# Mutating a nanobody against a bacterial acetyltransferase

The target was a bacterial acetyltransferase, or possibly one domain of it. The binding site spanned several strands and their adjoining loops, a surface where charged side chains lay among tyrosine, isoleucine and proline residues. The binder was a nanobody, a single antibody domain with three variable loops (CDR1, CDR2 and CDR3) on a supporting framework.

Target sequence: MISTHNNAKLIIGSNCGFSGTVIGCFSEIIIESNVKCGANTLITDGDWHFNDVRSSPPRPIYIEENVWIGVNVIVLKGVRIGRNSVIGAGSVVTKNIPSNVIAAGNPCRVIKKITHFDNA

Starting nanobody: QVQLQESGGGLVQAGGSLRLSCAASGSVSDTDFWTWYRQAPGKQREWVATMRSGGKKSYASSVEGRFTLSRDNAKNTVYLQMNSLKPEDTAVYYCNLDANFEDYWGQGTQVTVSS

Here is the predicted structure of the unmutated complex.
Amino acid sequence: MISTHNNAKLIIGSNCGFSGTVIGCFSEIIIESNVKCGANTLITDGDWHFNDVRSSPPRPIYIEENVWIGVNVIVLKGVRIGRNSVIGAGSVVTKNIPSNVIAAGNPCRVIKKITHFDNA
Amino acid sequence: QVQLQESGGGLVQAGGSLRLSCAASGSVSDTDFWTWYRQAPGKQREWVATMRSGGKKSYASSVEGRFTLSRDNAKNTVYLQMNSLKPEDTAVYYCNLDANFEDYWGQGTQVTVSS
Repeated sequence: MISTHNNAKLIIGSNCGFSGTVIGCFSEIIIESNVKCGANTLITDGDWHFNDVRSSPPRPIYIEENVWIGVNVIVLKGVRIGRNSVIGAGSVVTKNIPSNVIAAGNPCRVIKKITHFDNA
Repeated sequence: QVQLQESGGGLVQAGGSLRLSCAASGSVSDTDFWTWYRQAPGKQREWVATMRSGGKKSYASSVEGRFTLSRDNAKNTVYLQMNSLKPEDTAVYYCNLDANFEDYWGQGTQVTVSS
């Protein structure tokens, strides 16, 4: 399911795969090429309830090329996920994830660097 | 740490142009992301435009075709050229730099567009 707010921009690159991903776009979400998302993933750049005093402003999400997002992952506003990184299943991504890493957890944290790529 | 300085704001009549600058105090990479936001009185801050790795650019639909991003890597500076300005473009404009996946914010510069 994709939900876009007024004046929001959603861009999805080529060769991406989504399996029951929910995208809530309130500013900008760019998902670059060859991104794969597992089932039941939520990607949202806003808090959905703008009139609630606990809500903060939307901030764009950028998921760079060749990122693999596991099942049941939540990617929250303002997050940039760098190229080639892998996000482990069940993670809650609240902060930027560098390129070329495996990250997981709630909150999501870097576990290790990726130094070899099978399909470079 | 990186500090950002916005400049170039001011008062302009509708239809006019301004060029905003955001200069970083430290070294920046061409893989860093620069983002402009704006906040009008009584409204939430909204996304305006982003320059991504390799100089790729995107714009909010409300400004596309009127605003243009550019950068000067030697000066560690990004520019927002704002043409065909409208009263609804009146806001404080903020620069954000995502350098090596760390966020930095400027203090903002006021843009006022009179009818």

None of these binders was made or assayed, and all structures and binding effects were computed predictions. Residues are numbered sequentially along each chain, without an antibody numbering scheme. Both chains had an E64 and an N96, so ownership matters. Mutations were always in the binder, and each mutant was compared with the baseline, the best design up to that point.

## R to N at position 52

Relative to the baseline, R to N at position 52 made the predicted interaction much weaker. In CDR2, R52 had lain against the target's I30 and Y62 while forming a salt bridge with its E32. Arginine suits such a spot because its long stem can cover nonpolar surface while its charged tip reaches an acid. The short, neutral asparagine probably could do neither job, although the mutant yielded no reliable pose in which to check.

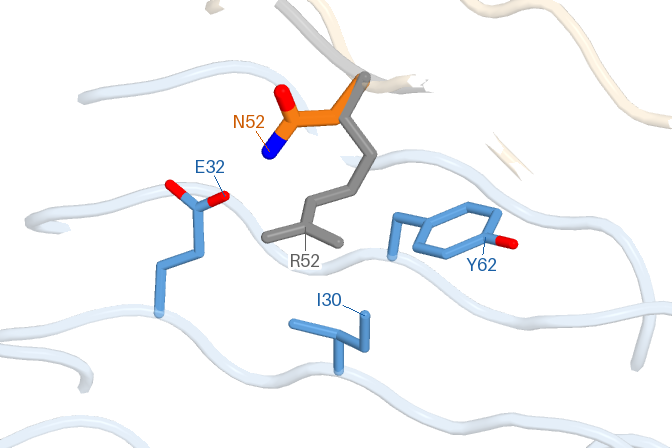
R to N at position 52, laid onto the earlier pose, with the old side chain in gray, the new one in orange and target I30, E32 and Y62 in blue. The close-ups each come from a single predicted structure, whose polar contacts are dashed; some don't hold up in repeat predictions, and the text doesn't count them.

## T to F at position 50

Benchmarked against the baseline, the mutant with T to F at position 50 ranked far lower for predicted binding. The small T50 of CDR2 had both touched the target's Y62 and hydrogen-bonded to it. Phenylalanine lacks the hydroxyl and needs much more room. The complex could not be modelled with confidence, so crowding and loss of that bond remained plausible explanations only.

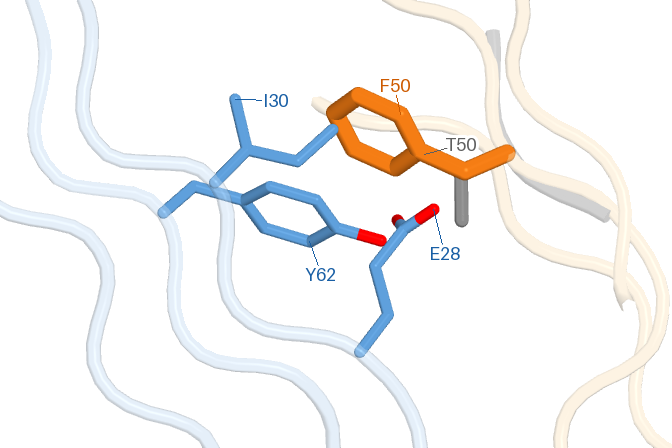
T to F at position 50, laid onto the earlier pose beside target E28, I30 and Y62.

## S to T at position 58

With S to T at position 58, predicted binding went up. S58, in CDR2, had formed a hydrogen bond with the target's E28. Threonine kept that bond and also packed against the same glutamate. Its extra methyl group apparently added close contact without disturbing the hydroxyl. T58 was carried into the new baseline.

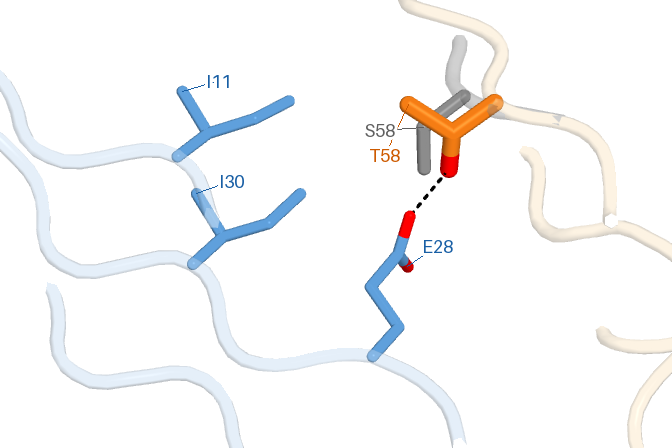
S to T at position 58, with target I11, E28 and I30.

## T to F at position 50, alongside T58

With T to F at position 50, now made in the T58 background, the binder was predicted to hold the target far less firmly. Again no trustworthy pose emerged to replace the one in which T50 touched and hydrogen-bonded to the target's Y62. The result in both backgrounds suggested that a bulky ring was a poor substitute for a small hydroxyl-bearing residue here. T50 stayed.

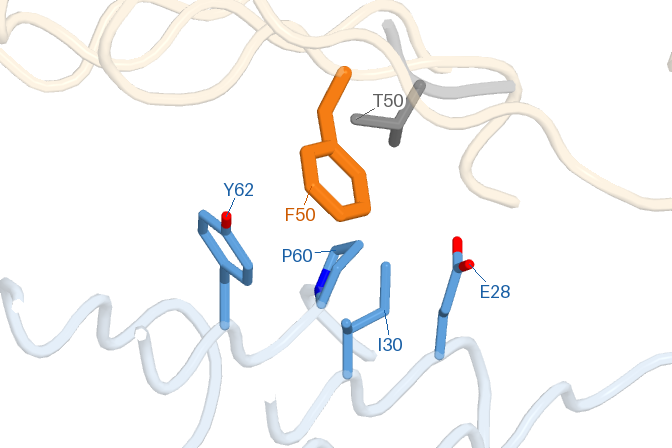
T to F at position 50 in the T58 background, with target E28, I30, P60 and Y62.

## D to N at position 98

The next mutation, D to N at position 98, gave a tighter predicted binder than the baseline. In CDR3, the salt bridge from D98 to the target's R80 became a hydrogen bond from N98. Elsewhere, the binder's D103 gained a hydrogen bond to target N96. Binder S62 gained one to target N7, while binder S61 exchanged packing against N7 for a backbone hydrogen bond.

Giving up a salt bridge might seem costly, but charged groups pay heavily for shedding water. An amide of nearly the same shape may have satisfied the arginine more cheaply, or the benefit may have come from the adjustments elsewhere. N98 joined T58 in the baseline.

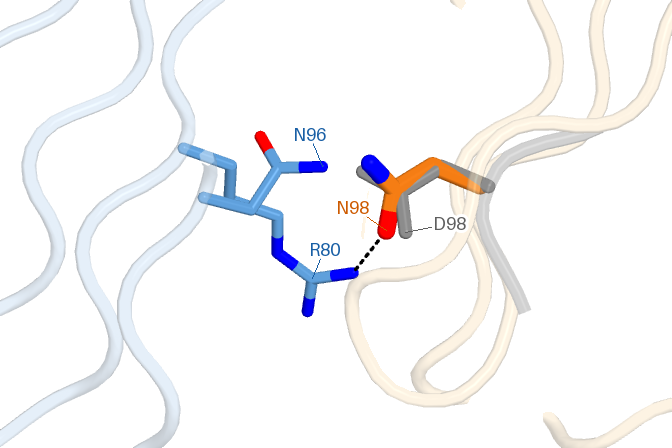
D to N at position 98, with target R80 and N96.

## D to S at position 103

Relative to the baseline, D to S at position 103 weakened the predicted interaction. D103, in CDR3, had formed a salt bridge with the target's R59 and a hydrogen bond with its N96. Serine maintained no consistent contact with the target. Polarity alone seemed insufficient at a position that used the charge and reach of a carboxylate, and D103 was retained.

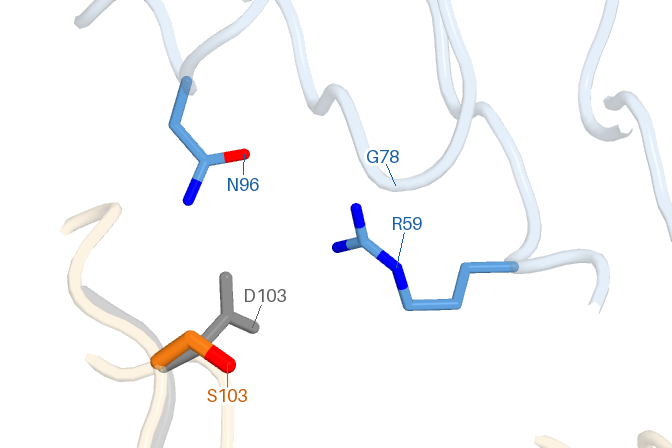
D to S at position 103, with target R59, G78 and N96.

## N to Y at position 98

Benchmarked against the baseline, the mutant with N to Y at position 98 ranked far lower in the binding prediction. N98 had hydrogen-bonded to the target's R80, whereas the tyrosine mutant had no dependable pose. Tyrosine can also form hydrogen bonds, but its hydroxyl sits at the far end of a large ring. It was probably too big for a place that had accommodated aspartate and asparagine.

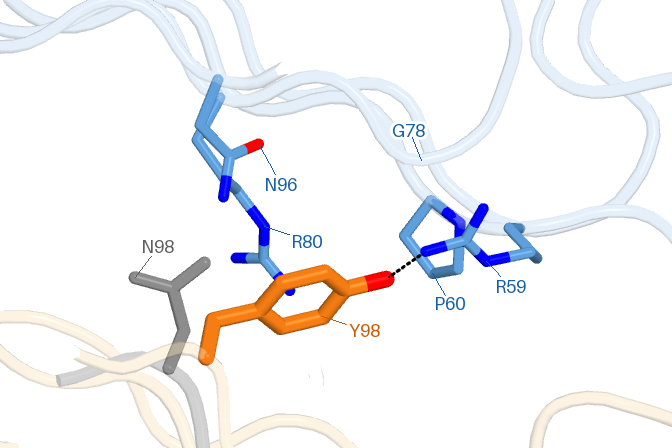
N to Y at position 98, with target R59, P60, G78, R80 and N96.

## F to Y at position 33

For F to Y at position 33, computed binding rose. The ring of F33, in CDR1, had rested against the target's Y62 and R80. Tyrosine preserved this packing, and its hydroxyl formed a hydrogen bond with the target's E64. As at position 58, a small addition appeared to pay because it made a new contact while keeping the old ones. Y33 entered the baseline alongside T58 and N98.

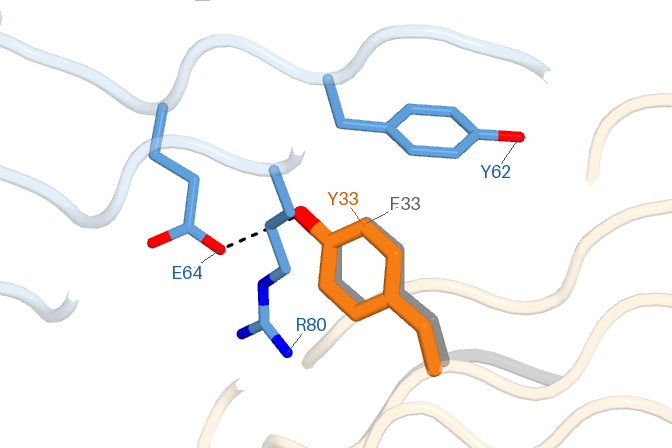
F to Y at position 33, with target Y62, E64 and R80.

## F to Y at position 101

With F to Y at position 101, the binder was predicted to hold the target about as firmly as before. F101, in CDR3, had nestled against the target's R80, G82, N96, I97 and P98, with its backbone hydrogen-bonded to that N96. Tyrosine kept all of this and added hydrogen bonds to target E64 and S99.

The new bonds brought no clear gain, perhaps because they merely replaced bonds to water. The same chemical change had helped at position 33, so an added hydrogen bond was no guarantee of improvement. The baseline kept F101.

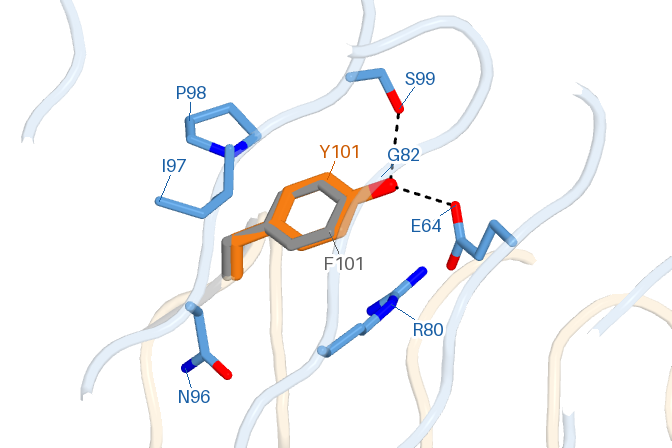
F to Y at position 101, with target E64, R80, G82, N96, I97, P98 and S99.

## F to A at position 101

The mutation of F to A at position 101 produced a much looser predicted binder. In place of the ring's broad packing and the backbone hydrogen bond, alanine only grazed the target's N96. Other hydrogen bonds also disappeared, from binder Y33 to target E64, binder N98 to target R80 and binder D103 to target N96. The framework residue Q44 gained packing and a hydrogen bond to the backbone at target F50, but these did not compensate. The ring seemed to act as an anchor that held other contacts in register.

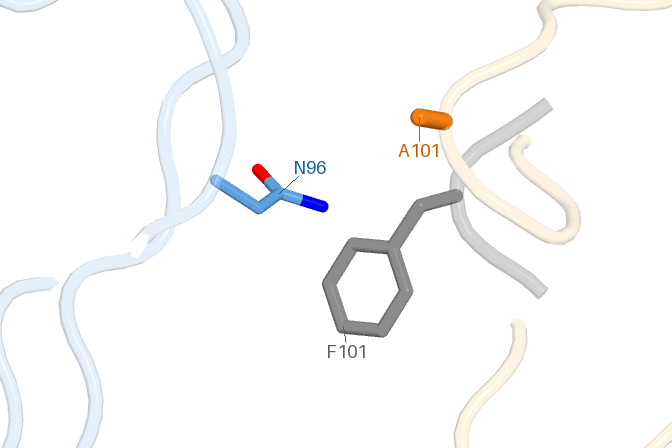
F to A at position 101, with the old binder laid onto the new pose near target N96.

## F to N at position 101

Relative to the baseline, F to N at position 101 made the modelled interaction far weaker. Asparagine merely brushed the target's N96 and P98. The binder's N98 switched its hydrogen bond from target R80 to target N96, and binder D103 lost its bond to that asparagine. In CDR2, K56 gained a salt bridge with target E32 and T58 came against target I30. These scattered gains apparently could not replace the surface covered by the ring.

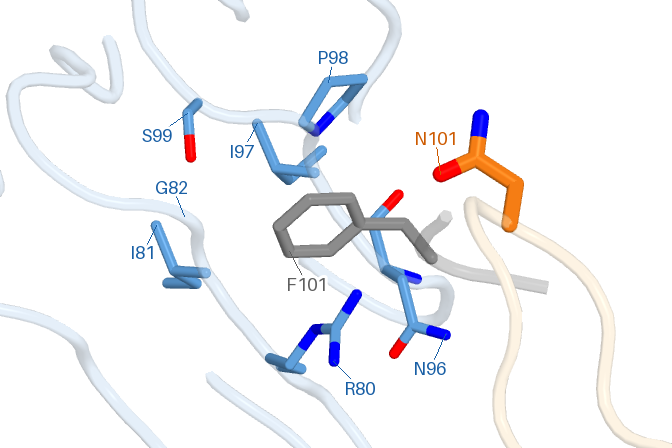
F to N at position 101, with target R80, I81, G82 and N96 through S99.

## F to Q at position 101

Benchmarked against the baseline, the mutant with F to Q at position 101 ranked far lower for expected binding. Glutamine made only glancing contact with the target's N96, and the hydrogen bond from binder D103 to that residue was lost again. Extra length did not rescue the amide, which suggested that this patch needed a broad, flat side chain. F101 remained.

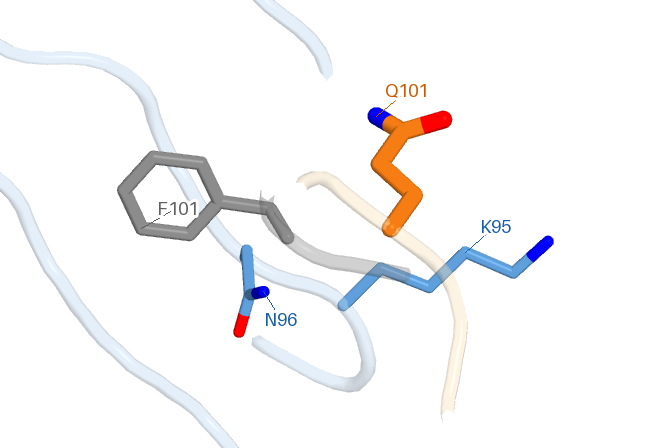
F to Q at position 101, with the old binder laid onto the new pose near target K95 and N96.

## Y to M at position 59

With Y to M at position 59, predicted binding stayed essentially put. This CDR2 residue hydrogen-bonded to the target's K9 through its backbone, and methionine did so just as tyrosine had. A main-chain contact can survive a very different side chain, which probably explained the tolerance. The baseline kept Y59.

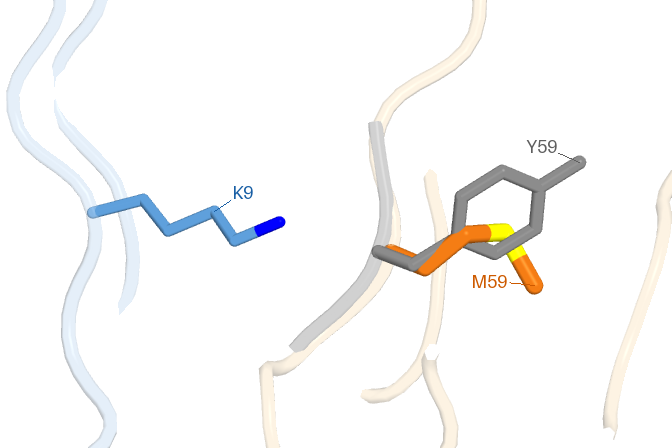
Y to M at position 59, with target K9.

## N to R at position 96

With N to R at position 96, the binder was expected to hold the target much less firmly. The binder's N96, in CDR3, had only skirted target R59, and arginine made similarly faint contact with target P60, Y62 and G78. The larger changes lay elsewhere. Binder D103 lost its salt bridge with target R59, and binder R52 lost its packing on target Y62, although binder T50 gained a hydrogen bond to target E28.

A long, positive side chain near the target's R59 may have disrupted its neighbours through bulk or repulsion. A position with little contact of its own was therefore not necessarily free to vary, and the asparagine stayed.

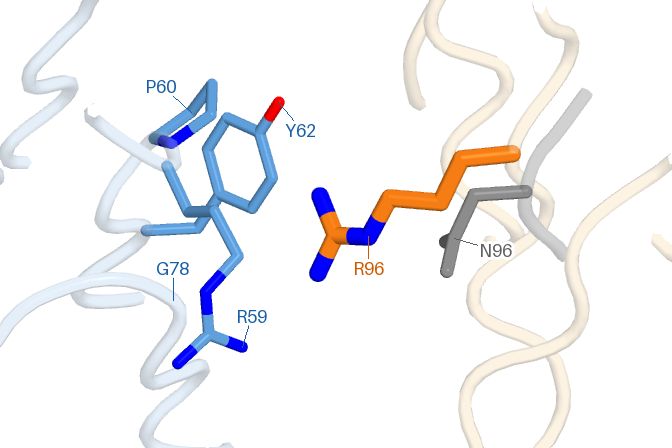
N to R at binder position 96, with target R59, P60, Y62 and G78.

## E to Q at position 102

The mutation of E to Q at position 102 gave a binder predicted to be about as tight as the baseline. Both side chains at this CDR3 position made only marginal contact with the target's N96. The charge had no salt-bridge partner on the target, so its removal presumably mattered little. E102 was left in place.

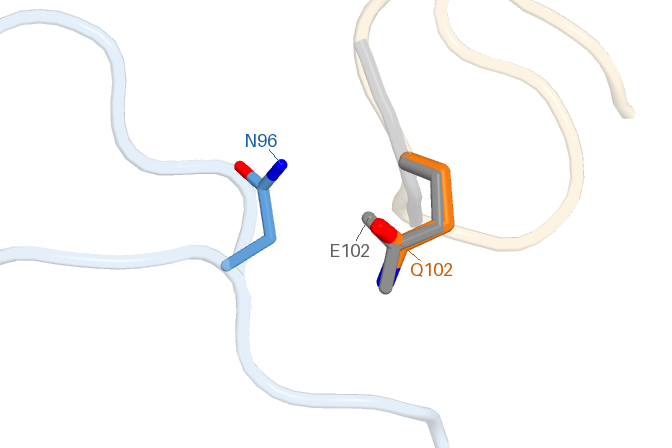
E to Q at position 102, with target N96.

## D to L at position 103

Relative to the baseline, D to L at position 103 greatly weakened the predicted interaction. The salt bridge to target R59 and hydrogen bond to target N96 gave way to faint contact with both. Leucine resembles aspartate in its branching but can form neither interaction. It may have cost more than serine because it also placed a nonpolar group beside these polar partners. D103 was kept.

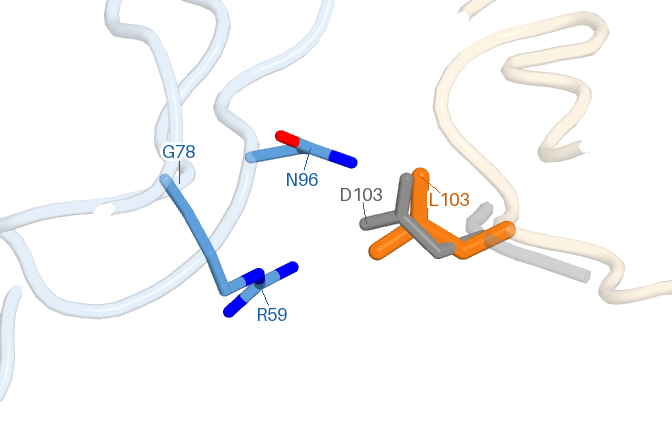
D to L at position 103, with target R59, G78 and N96.

## F to W at position 101

Benchmarked against the baseline, the mutant with F to W at position 101 ranked about equally for predicted binding. Tryptophan preserved the packing on target R80, G82, N96, I97 and P98, as well as the backbone hydrogen bond, and extended to target S99. All the aromatics tried here thus behaved alike, while alanine and the amides fell far short. Phenylalanine apparently already covered the useful surface, and it was retained.

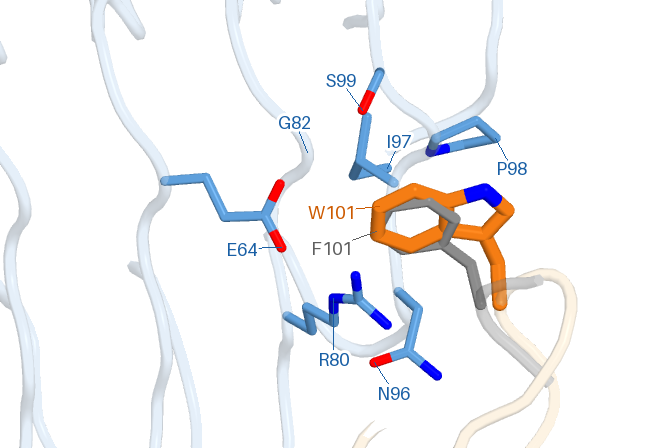
F to W at position 101, with target E64, R80, G82, N96, I97, P98 and S99.

## N to S at position 98

For N to S at position 98, computed binding went down. Serine still hydrogen-bonded to the target's R80 and added a backbone hydrogen bond to it, while the framework residue Y37 gained contact with target R59. These contacts did not explain the decline. Asparagine may simply have offered the best match of size and polarity among the residues tried, and it stayed.

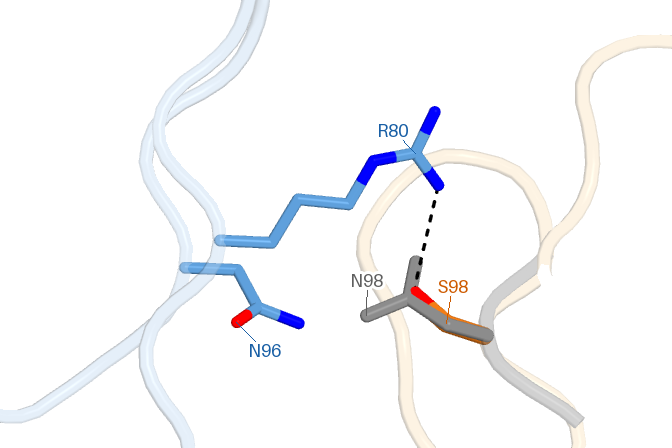
N to S at position 98, with target R80 and N96.

## Y to H at position 59

With Y to H at position 59, the binder was predicted to hold the target about as firmly as the baseline did. The backbone hydrogen bond to target K9 persisted, and binder S61 came against target N7 without evident benefit. Like methionine, histidine suggested that the main chain did the work here. Y59 was retained.

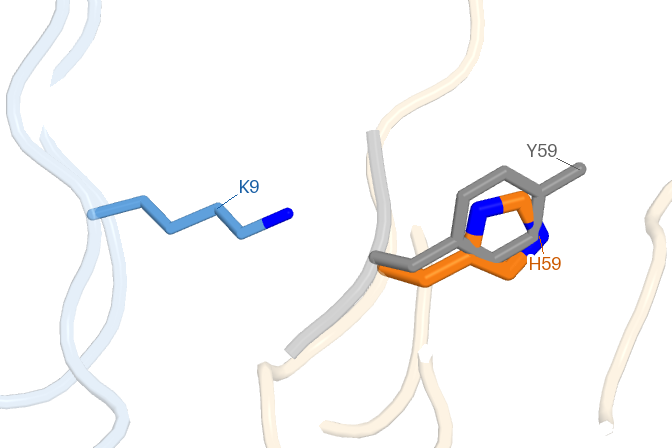
Y to H at position 59, with target K9.

## The final design

The best design carried F to Y at position 33, S to T at position 58 and D to N at position 98. It ranked far above the starting nanobody for predicted binding, and its interface was modelled with confidence.

Final nanobody: QVQLQESGGGLVQAGGSLRLSCAASGSVSDTDYWTWYRQAPGKQREWVATMRSGGKKTYASSVEGRFTLSRDNAKNTVYLQMNSLKPEDTAVYYCNLNANFEDYWGQGTQVTVSS

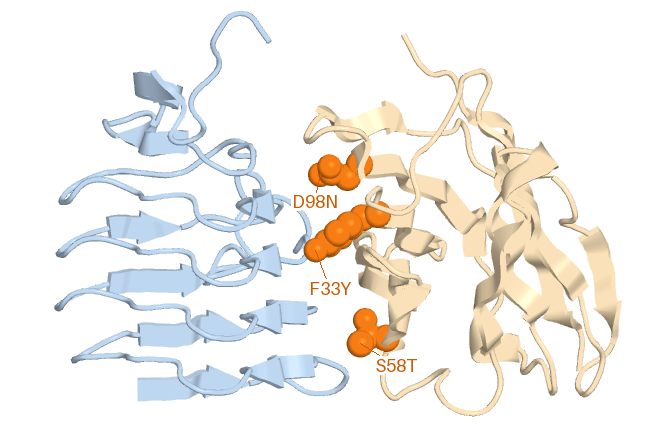
The final complex, with the target in pale blue, the binder in pale orange and the side chains that differ from the start as orange spheres.

## What the predictions favored

In CDR3, the predictions favored an aromatic anchor at position 101, lying against target R80, G82 and N96 through P98. Phenylalanine was enough, and tyrosine or tryptophan served about as well. Nearby, they favored a compact, neutral amide at position 98 for target R80 and an aspartate at position 103 for target R59 and N96.

Around the target's Y62, the preferred binder residues were a tyrosine at position 33 that reached target E64, a small threonine at position 50, and an arginine at position 52 that spanned to target E32. Threonine at position 58 suited target E28. The framework supplied further contacts that were never varied, including W47 against target K9, S27, E28 and P60, and a salt bridge from binder E64 to target K9.

The changes to avoid were loss of the ring at binder position 101, loss of charge and reach at 52 or 103, large rings at 50 or 98, serine at 98, and arginine at 96. Positions 59 and 102 tolerated the substitutions tried but gained nothing from them. Overall, the predictions favored small mutations that kept an existing partner and refined the fit around it.